The surface that the binder covers on its target, a nuclear transport factor 2 family protein from Actinomycetes, is mostly a face of beta strands, bordered by loops. Valine, alanine, proline and tryptophan give it a nonpolar middle, with polar and charged groups around the edges. The binder is a nanobody, numbered sequentially along its chain rather than by an antibody scheme. All structures and outcomes here are computed, and none has been tested by experiment.

The target sequence is: MAVEDNALIKLLRLGHMRFEHAKYERLAEGIDENVVWHTPGDHPLSGTIVGLDAVFEWLRKSAEVTDGTFRAEIHNIATDDSLAAVVSTYRGERKGMTLVMPGVQTFRFDPVSNKVVEARIWVYDDVFVNKFWSA

The starting nanobody is: QVQLQESGGGLVQAGGSLRLSCVASGRGFRSNLFVWFRQAPGKERKFVAAILRSGALYAESVKGRFTISRDNAKNTVHLQMNSLKPEDTAVYYCHSIDKRTGAEYWGKGTQVTVSS

The two are predicted to dock like this:
Amino acid sequence: MAVEDNALIKLLRLGHMRFEHAKYERLAEGIDENVVWHTPGDHPLSGTIVGLDAVFEWLRKSAEVTDGTFRAEIHNIATDDSLAAVVSTYRGERKGMTLVMPGVQTFRFDPVSNKVVEARIWVYDDVFVNKFWSA
Amino acid sequence: QVQLQESGGGLVQAGGSLRLSCVASGRGFRSNLFVWFRQAPGKERKFVAAILRSGALYAESVKGRFTISRDNAKNTVHLQMNSLKPEDTAVYYCHSIDKRTGAEYWGKGTQVTVSS
Repeated sequence: MAVEDNALIKLLRLGHMRFEHAKYERLAEGIDENVVWHTPGDHPLSGTIVGLDAVFEWLRKSAEVTDGTFRAEIHNIATDDSLAAVVSTYRGERKGMTLVMPGVQTFRFDPVSNKVVEARIWVYDDVFVNKFWSA
Repeated sequence: QVQLQESGGGLVQAGGSLRLSCVASGRGFRSNLFVWFRQAPGKERKFVAAILRSGALYAESVKGRFTISRDNAKNTVHLQMNSLKPEDTAVYYCHSIDKRTGAEYWGKGTQVTVSS
């Protein structure tokens, strides 16, 4: 039984395509200027950052330290009201290490603008992820 | 290589409880991400819960009522569903991602029906 993607899922798939093709100015169109972005863990890219400029610095740094190989392979997206969950495998290469890490990324949308106001990354194994980014 | 089978669904009155199970067979089960989704007929798929190596996350609509857990000895993930409401009526699907390869697997689903 197939159900068409709702508006939030369509926006997330568009944002993912823009991320994968480094279309960061276009990616910003779907993100609130005061977005809160949480990356749990204990590594150079971890922490809570606020605002579009901080998100793009996070993206730039993640691409720089992986020589452009960091990506998310989406398996499934589902929503619960204004929250979306994206099940992915994160992949990347860095300093001889290979990242293959399942996780869930959650996005909360403003219900009026449909822009992302909060995002959080939940990786399966944060011990390995800490090692990968800290190397 | 990993196969998932859900069970534990059924008909229950509002306020009641059910415990769903997802049994995985195949190598590598212990290291896998597991996610529960639900879908009512003609409705979009909804996220329910995920279990990570050292924690769990829940959809807001089920927090405090549902608990996800795993039993690695039996290659099983459970979803304990308490204080059930008619809006919890759906087919519940188990979804898993292999930590070592990134391969994804789905179960066939188990029906949960909550009567008012």

Each candidate is compared with the baseline, the best design up to that point. Swapped residues always belong to the binder, and the residues they contact belong to the target.

The first candidate has serine in place of Thr101, a CDR3 residue whose backbone hydrogen-bonds to the target's Arg91. According to the structural model, the swap leaves binding essentially unaffected. Serine keeps the bond, which probably needs no particular help from threonine's methyl group. The baseline stands.

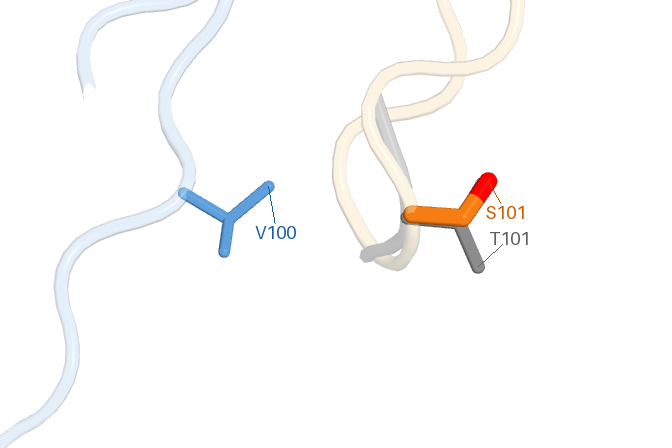
Serine in place of Thr101 near Val100, with the old side chain gray, the new one orange and the target's residues blue. Here and below, any dashes link polar atoms that lie close in one sampled model; the discussion ignores those that don't recur across predictions.

Next, tyrosine in place of Leu57 is examined, at a CDR2 position that rests against Trp122. Predicted binding is greatly diminished, and the swap is dropped. No reliable bound arrangement emerges, so the cause is uncertain, though a hydroxyl-bearing ring may suit this nonpolar spot poorly.

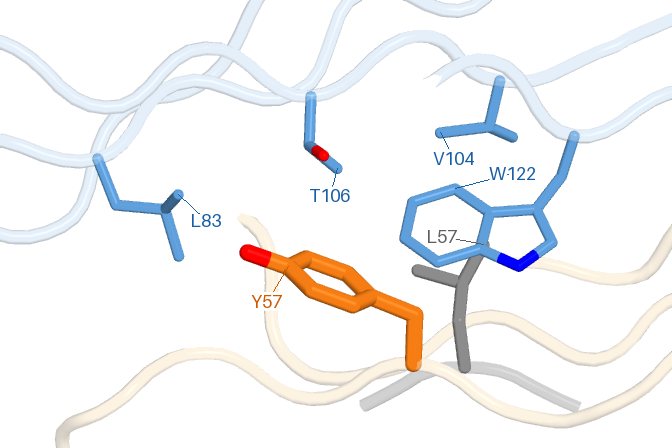
Tyrosine in place of Leu57, with the target's Leu83, Val104, Thr106 and Trp122.

Three swaps then come together: tyrosine in place of Arg30, isoleucine in place of Ser31 and glutamine in place of Glu104. In CDR1, Arg30 has no stable partner and Ser31 makes a backbone hydrogen bond to Tyr124; in CDR3, Glu104 lies against His75. The computed verdict is a gain, and all three enter the baseline. The new CDR1 residues only graze Tyr124, while glutamine keeps the His75 contact and hydrogen-bonds to Asn76. The backbone of the binder's Gly102 also bonds to His75. A neutral amide may suit this polar edge, but no swap can be credited alone.

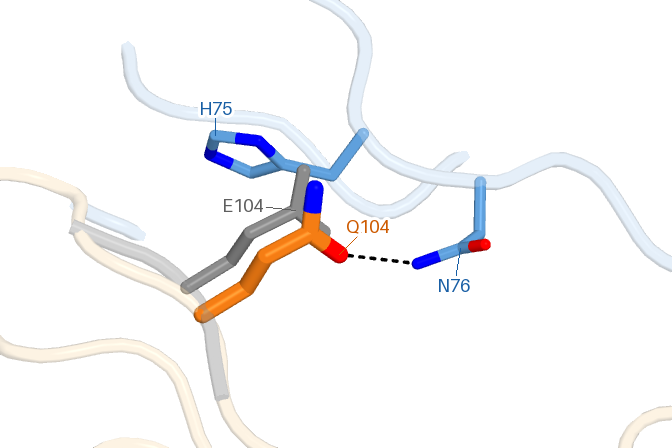
Glutamine in place of Glu104, beside the target's His75 and Asn76.

The next candidate has aspartate in place of Asn32, which grazes Tyr124; leucine in place of Ile97, which lies against His75, Val87 and Pro102; and aspartate in place of Gly102, with its backbone bond to His75. The model predicts decreased binding, so none is kept. Positions 32 and 97 retain their partners. Asp102 gains a hydrogen bond to Thr89 and a salt bridge to Arg91, but sits near the like-charged Glu73, and the binder's Thr101 loses its bond to Arg91. Those costs may outweigh the new bonds.

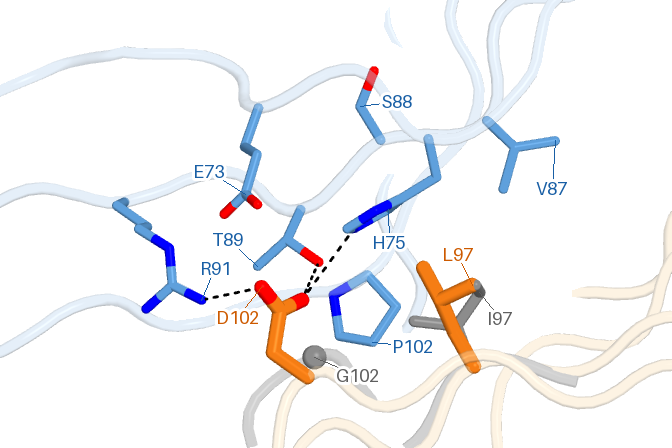
Leucine in place of Ile97 and aspartate in place of Gly102, with the target's Glu73, His75, Val87, Thr89, Arg91 and Pro102.

Here phenylalanine in place of Leu33, leucine in place of Ser54 and glutamate in place of Asp98 are examined. Leu33 covers Pro102 and Gly103, while Ser54 and Asp98 brush Asp126 and Pro102, respectively. Modelled binding is greatly diminished, and the set is discarded. Phe33 additionally reaches Val104 and Tyr124, Leu54 remains marginal and Glu98 has no stable partner. The binder's Leu52 loses Tyr124, so the larger ring may crowd its neighbours, although its effect is not isolated.

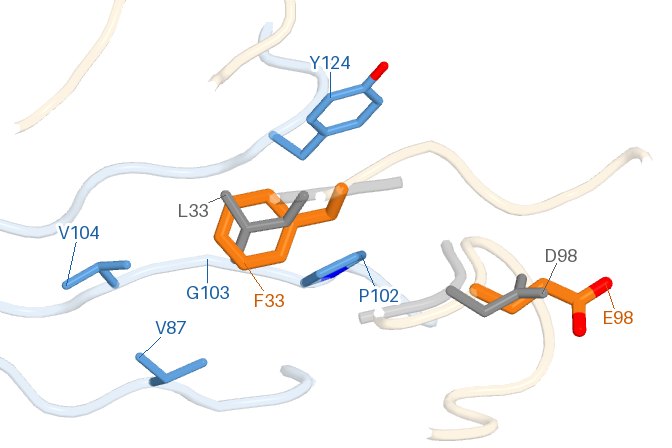
Phenylalanine in place of Leu33 and glutamate in place of Asp98, with the target's Pro102, Gly103, Val104 and Tyr124.

Asparagine in place of Ala59 alters a CDR2 residue that sits against Asp80. The predicted verdict is a large loss, and alanine stays. Asparagine hydrogen-bonds to Asp80, but the binder's Ser61 loses both its bonds to that residue, and its Phe47 leaves Ala78. A small side chain apparently lets the neighbouring framework settle against the target.

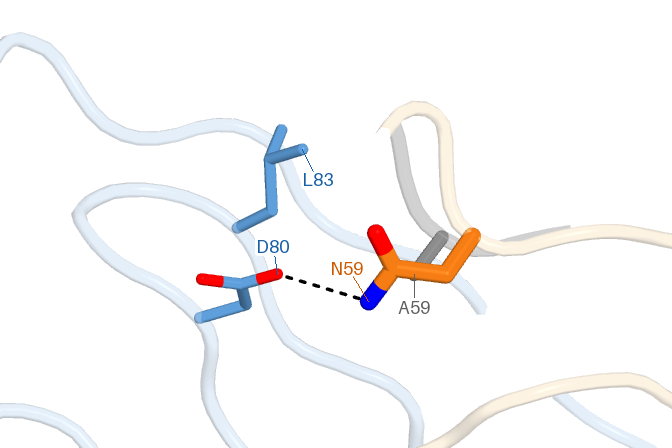
Asparagine in place of Ala59, beside the target's Asp80 and Leu83.

Another candidate has leucine in place of Ile31, which only skims Tyr124. According to the structural model, this increases binding, and leucine joins the baseline. It touches Tyr124 just as lightly, and the binder's Gly102 loses its bond to His75, so the contacts at these positions do not explain the gain.

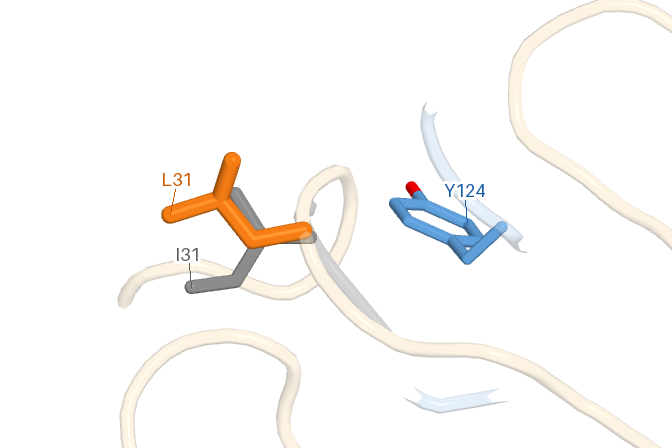
Leucine in place of Ile31, beside the target's Tyr124.

Phenylalanine in place of Leu57, lysine in place of His95 and arginine in place of Lys99 are examined together. In this baseline, Leu57 meets Val104 and Trp122, and His95 hydrogen-bonds to Asn76. Lys99 runs along Met101, Pro102 and Tyr124 and forms a salt bridge with Asp125. Predicted binding is about the same, so the baseline stands. Phe57 adds Thr106, Lys95 keeps the Asn76 bond, and Arg99 keeps the salt bridge while reaching Phe128 and the backbone of Val100. Preserved chemistry probably explains the tolerance. Phenylalanine's fit also suggests that tyrosine's hydroxyl was the earlier difficulty at 57, though the backgrounds differ.

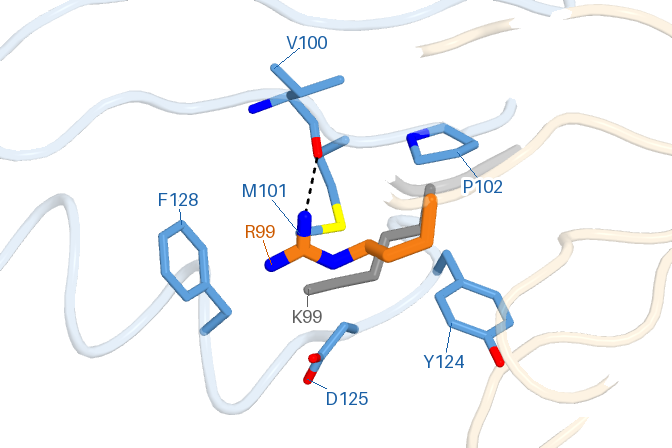
Arginine in place of Lys99, with the target's Val100, Met101, Pro102, Tyr124, Asp125 and Phe128.

The following candidate has tyrosine in place of Asn32, alanine in place of Arg53 and isoleucine in place of Lys99. Asn32 grazes Tyr124, whereas Arg53, in CDR2, lies against it and pairs with it backbone to backbone. Both Arg53 and Lys99 form salt bridges with Asp125. The computed verdict is a large loss, and nothing is retained. The model cannot place the binder with confidence, plausibly because both positive partners of Asp125 are gone.

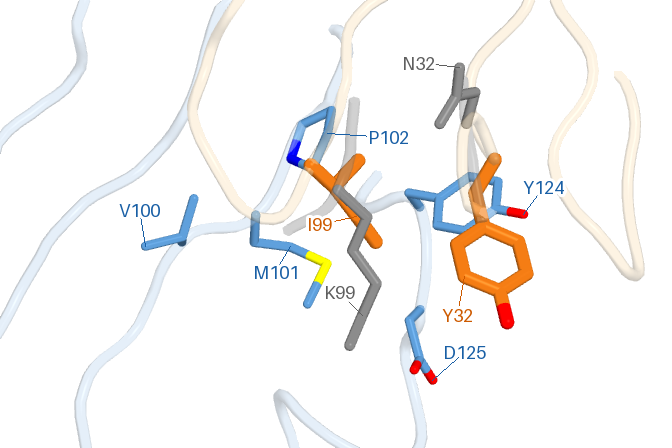
Isoleucine in place of Lys99 and tyrosine in place of Asn32, laid onto the baseline's pose near the target's Met101, Pro102, Tyr124 and Asp125.

Tyrosine is then put in place of each of Asn32, His95 and Lys99, whose partners include Tyr124, Asn76 and Asp125, respectively. According to the model, this decreases binding, and the baseline holds. Tyr32 stays peripheral, and Tyr95 leans on Asn76 and Val87 without the hydrogen bond. Tyr99 keeps the contacts with Met101, Pro102 and Tyr124 but cannot form the salt bridge. Added packing seems not to repay the lost polar interactions.

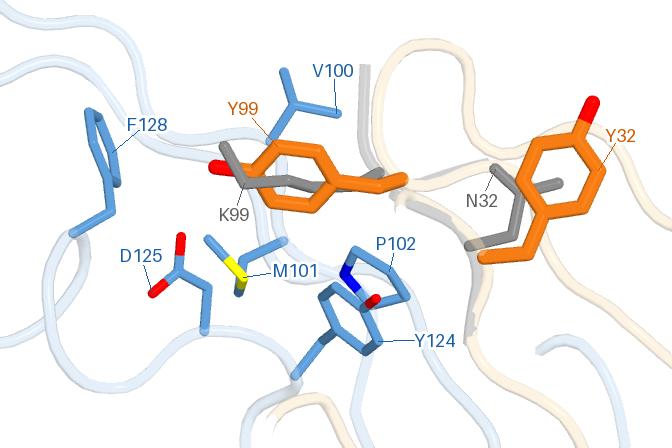
Tyrosine in place of both Lys99 and Asn32, with the target's Met101, Pro102, Tyr124, Asp125 and Phe128.

Here valine in place of Ile97 is examined, at the CDR3 position spanning His75, Val87 and Pro102. Predicted binding is greatly diminished, and isoleucine stays. Valine, one carbon shorter, no longer reaches Val87. The binder's Phe37 picks up that contact, but the gap at 97 probably remains costly.

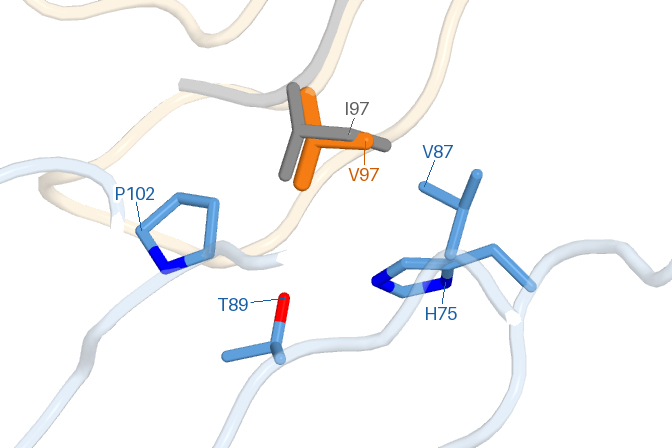
Valine in place of Ile97, with the target's His75, Val87, Thr89 and Pro102.

Glycine in place of Arg53 removes the side chain that meets Tyr124 and Asp125. The modelled verdict is a large loss, and the swap is rejected. No dependable complex is found. Besides forfeiting the salt bridge and packing, glycine may loosen the backbone that pairs with Tyr124.

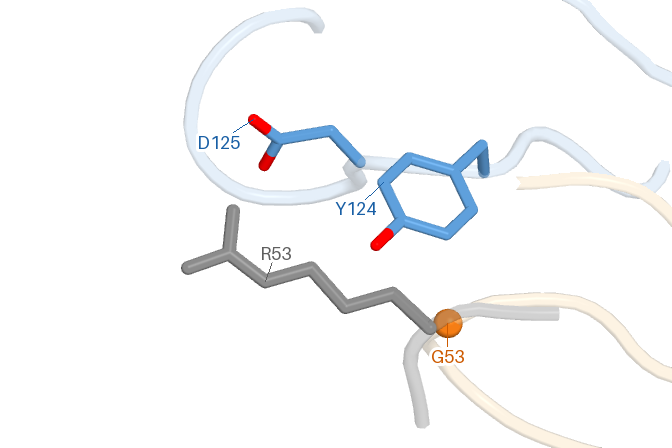
Glycine in place of Arg53, beside the target's Tyr124 and Asp125.

Histidine in place of Ile97 returns to the contact with His75, Val87 and Pro102. According to the structural model, it sharply decreases binding, so the baseline is unchanged. The ring hydrogen-bonds to His75 and Thr89 but abandons Val87 and Pro102. As with valine, incomplete cover of this nonpolar patch is the likely cost.

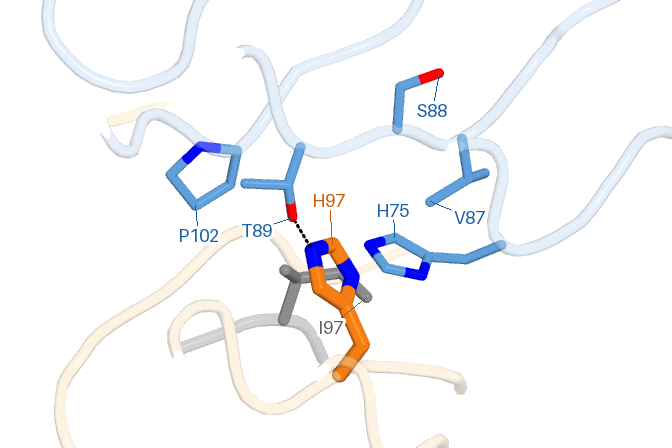
Histidine in place of Ile97, with the target's His75, Val87, Thr89 and Pro102.

Serine in place of Leu31, glycine in place of Arg53 and leucine in place of Lys99 are examined next. Leu31 skims Tyr124, and the other two are the salt-bridge partners of Asp125. Computed binding is greatly diminished, and all three swaps are dropped. There is no credible docked structure; glycine at 53 did this alone, so little can be inferred about its companions.

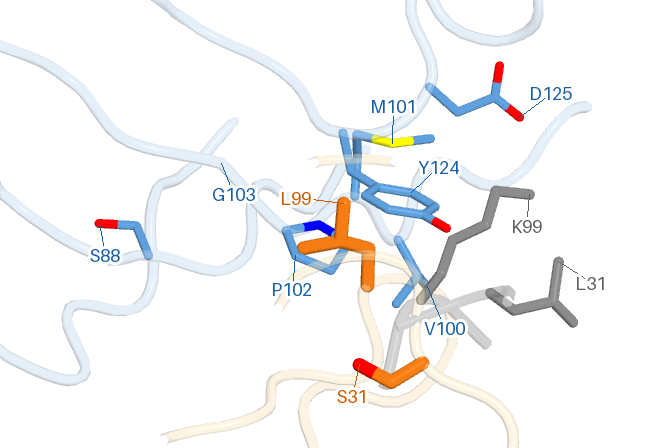
Leucine in place of Lys99 and serine in place of Leu31, laid onto the baseline's pose near the target's Met101, Pro102, Tyr124 and Asp125.

A further candidate has asparagine in place of Leu31, tyrosine in place of Arg53 and serine in place of Asp98. Leu31 and Asp98 lightly touch Tyr124 and Pro102, respectively, while Arg53 engages Tyr124 and Asp125. The predicted verdict is a loss, and the set is not kept. Asn31 and Ser98 remain marginal. Tyr53 preserves the backbone bond and packing with Tyr124 but loses Asp125, suggesting that bulk holds the pose while charge contributes something more.

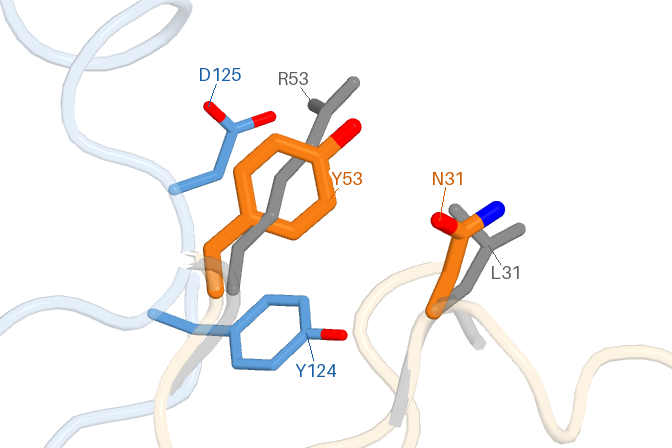
Tyrosine in place of Arg53 and asparagine in place of Leu31, with the target's Tyr124 and Asp125.

Phenylalanine in place of Leu31 again varies the light contact with Tyr124. According to the model, it strongly decreases binding, and leucine stays. The ring still only skims Tyr124, while the binder's Leu33 loses its contact there. Bulk may disturb CDR1, but the contacts explain little of so large a change.

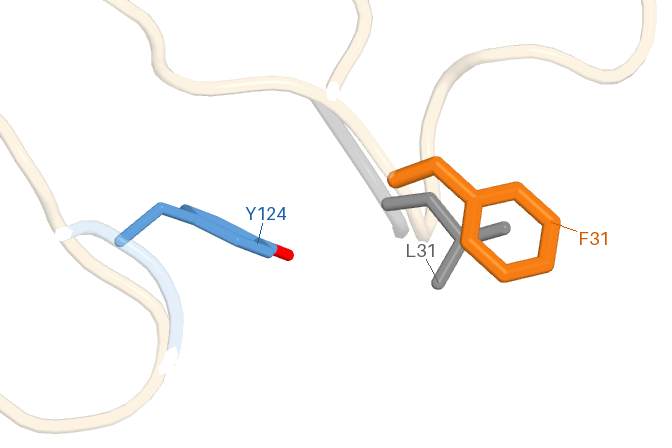
Phenylalanine in place of Leu31, beside the target's Tyr124.

The best design overall thus carries tyrosine in place of Arg30, leucine in place of Ser31 and glutamine in place of Glu104. It is predicted to bind far better than the start, through a confidently modelled interface in which the backbone of Tyr30 bonds to the target's Tyr124 and Gln104 bonds to its His75.

Its sequence is: QVQLQESGGGLVQAGGSLRLSCVASGRGFYLNLFVWFRQAPGKERKFVAAILRSGALYAESVKGRFTISRDNAKNTVHLQMNSLKPEDTAVYYCHSIDKRTGAQYWGKGTQVTVSS

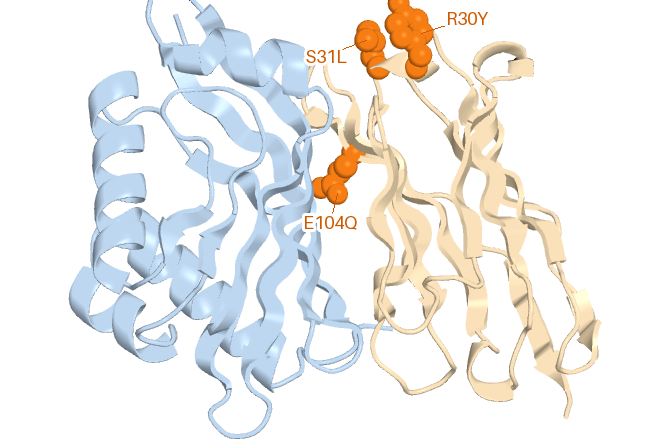
The whole final complex, with the target pale blue, the binder pale orange and the side chains that differ from the start as orange spheres.

Against this target, the predictions favor long, positive side chains at binder positions 53 and 99, lying along the target's Tyr124 and pairing with its Asp125. They favor isoleucine at 97 to cover Val87 and Pro102, a nonpolar residue at 57 against Trp122, and a small one at 59, so that the framework can bond to Asp80. Leucine is preferred at 31, for reasons that remain unclear. With less certainty, since these positions changed only alongside others, they favor leucine at 33, a hydrogen-bonding partner for Asn76 at 95, and tyrosine at 30 with glutamine at 104. They disfavor removing the charges near Asp125, a shorter or polar residue at 97, tyrosine at 57, phenylalanine at 31, and any new hydrogen bond that comes at the expense of established contacts.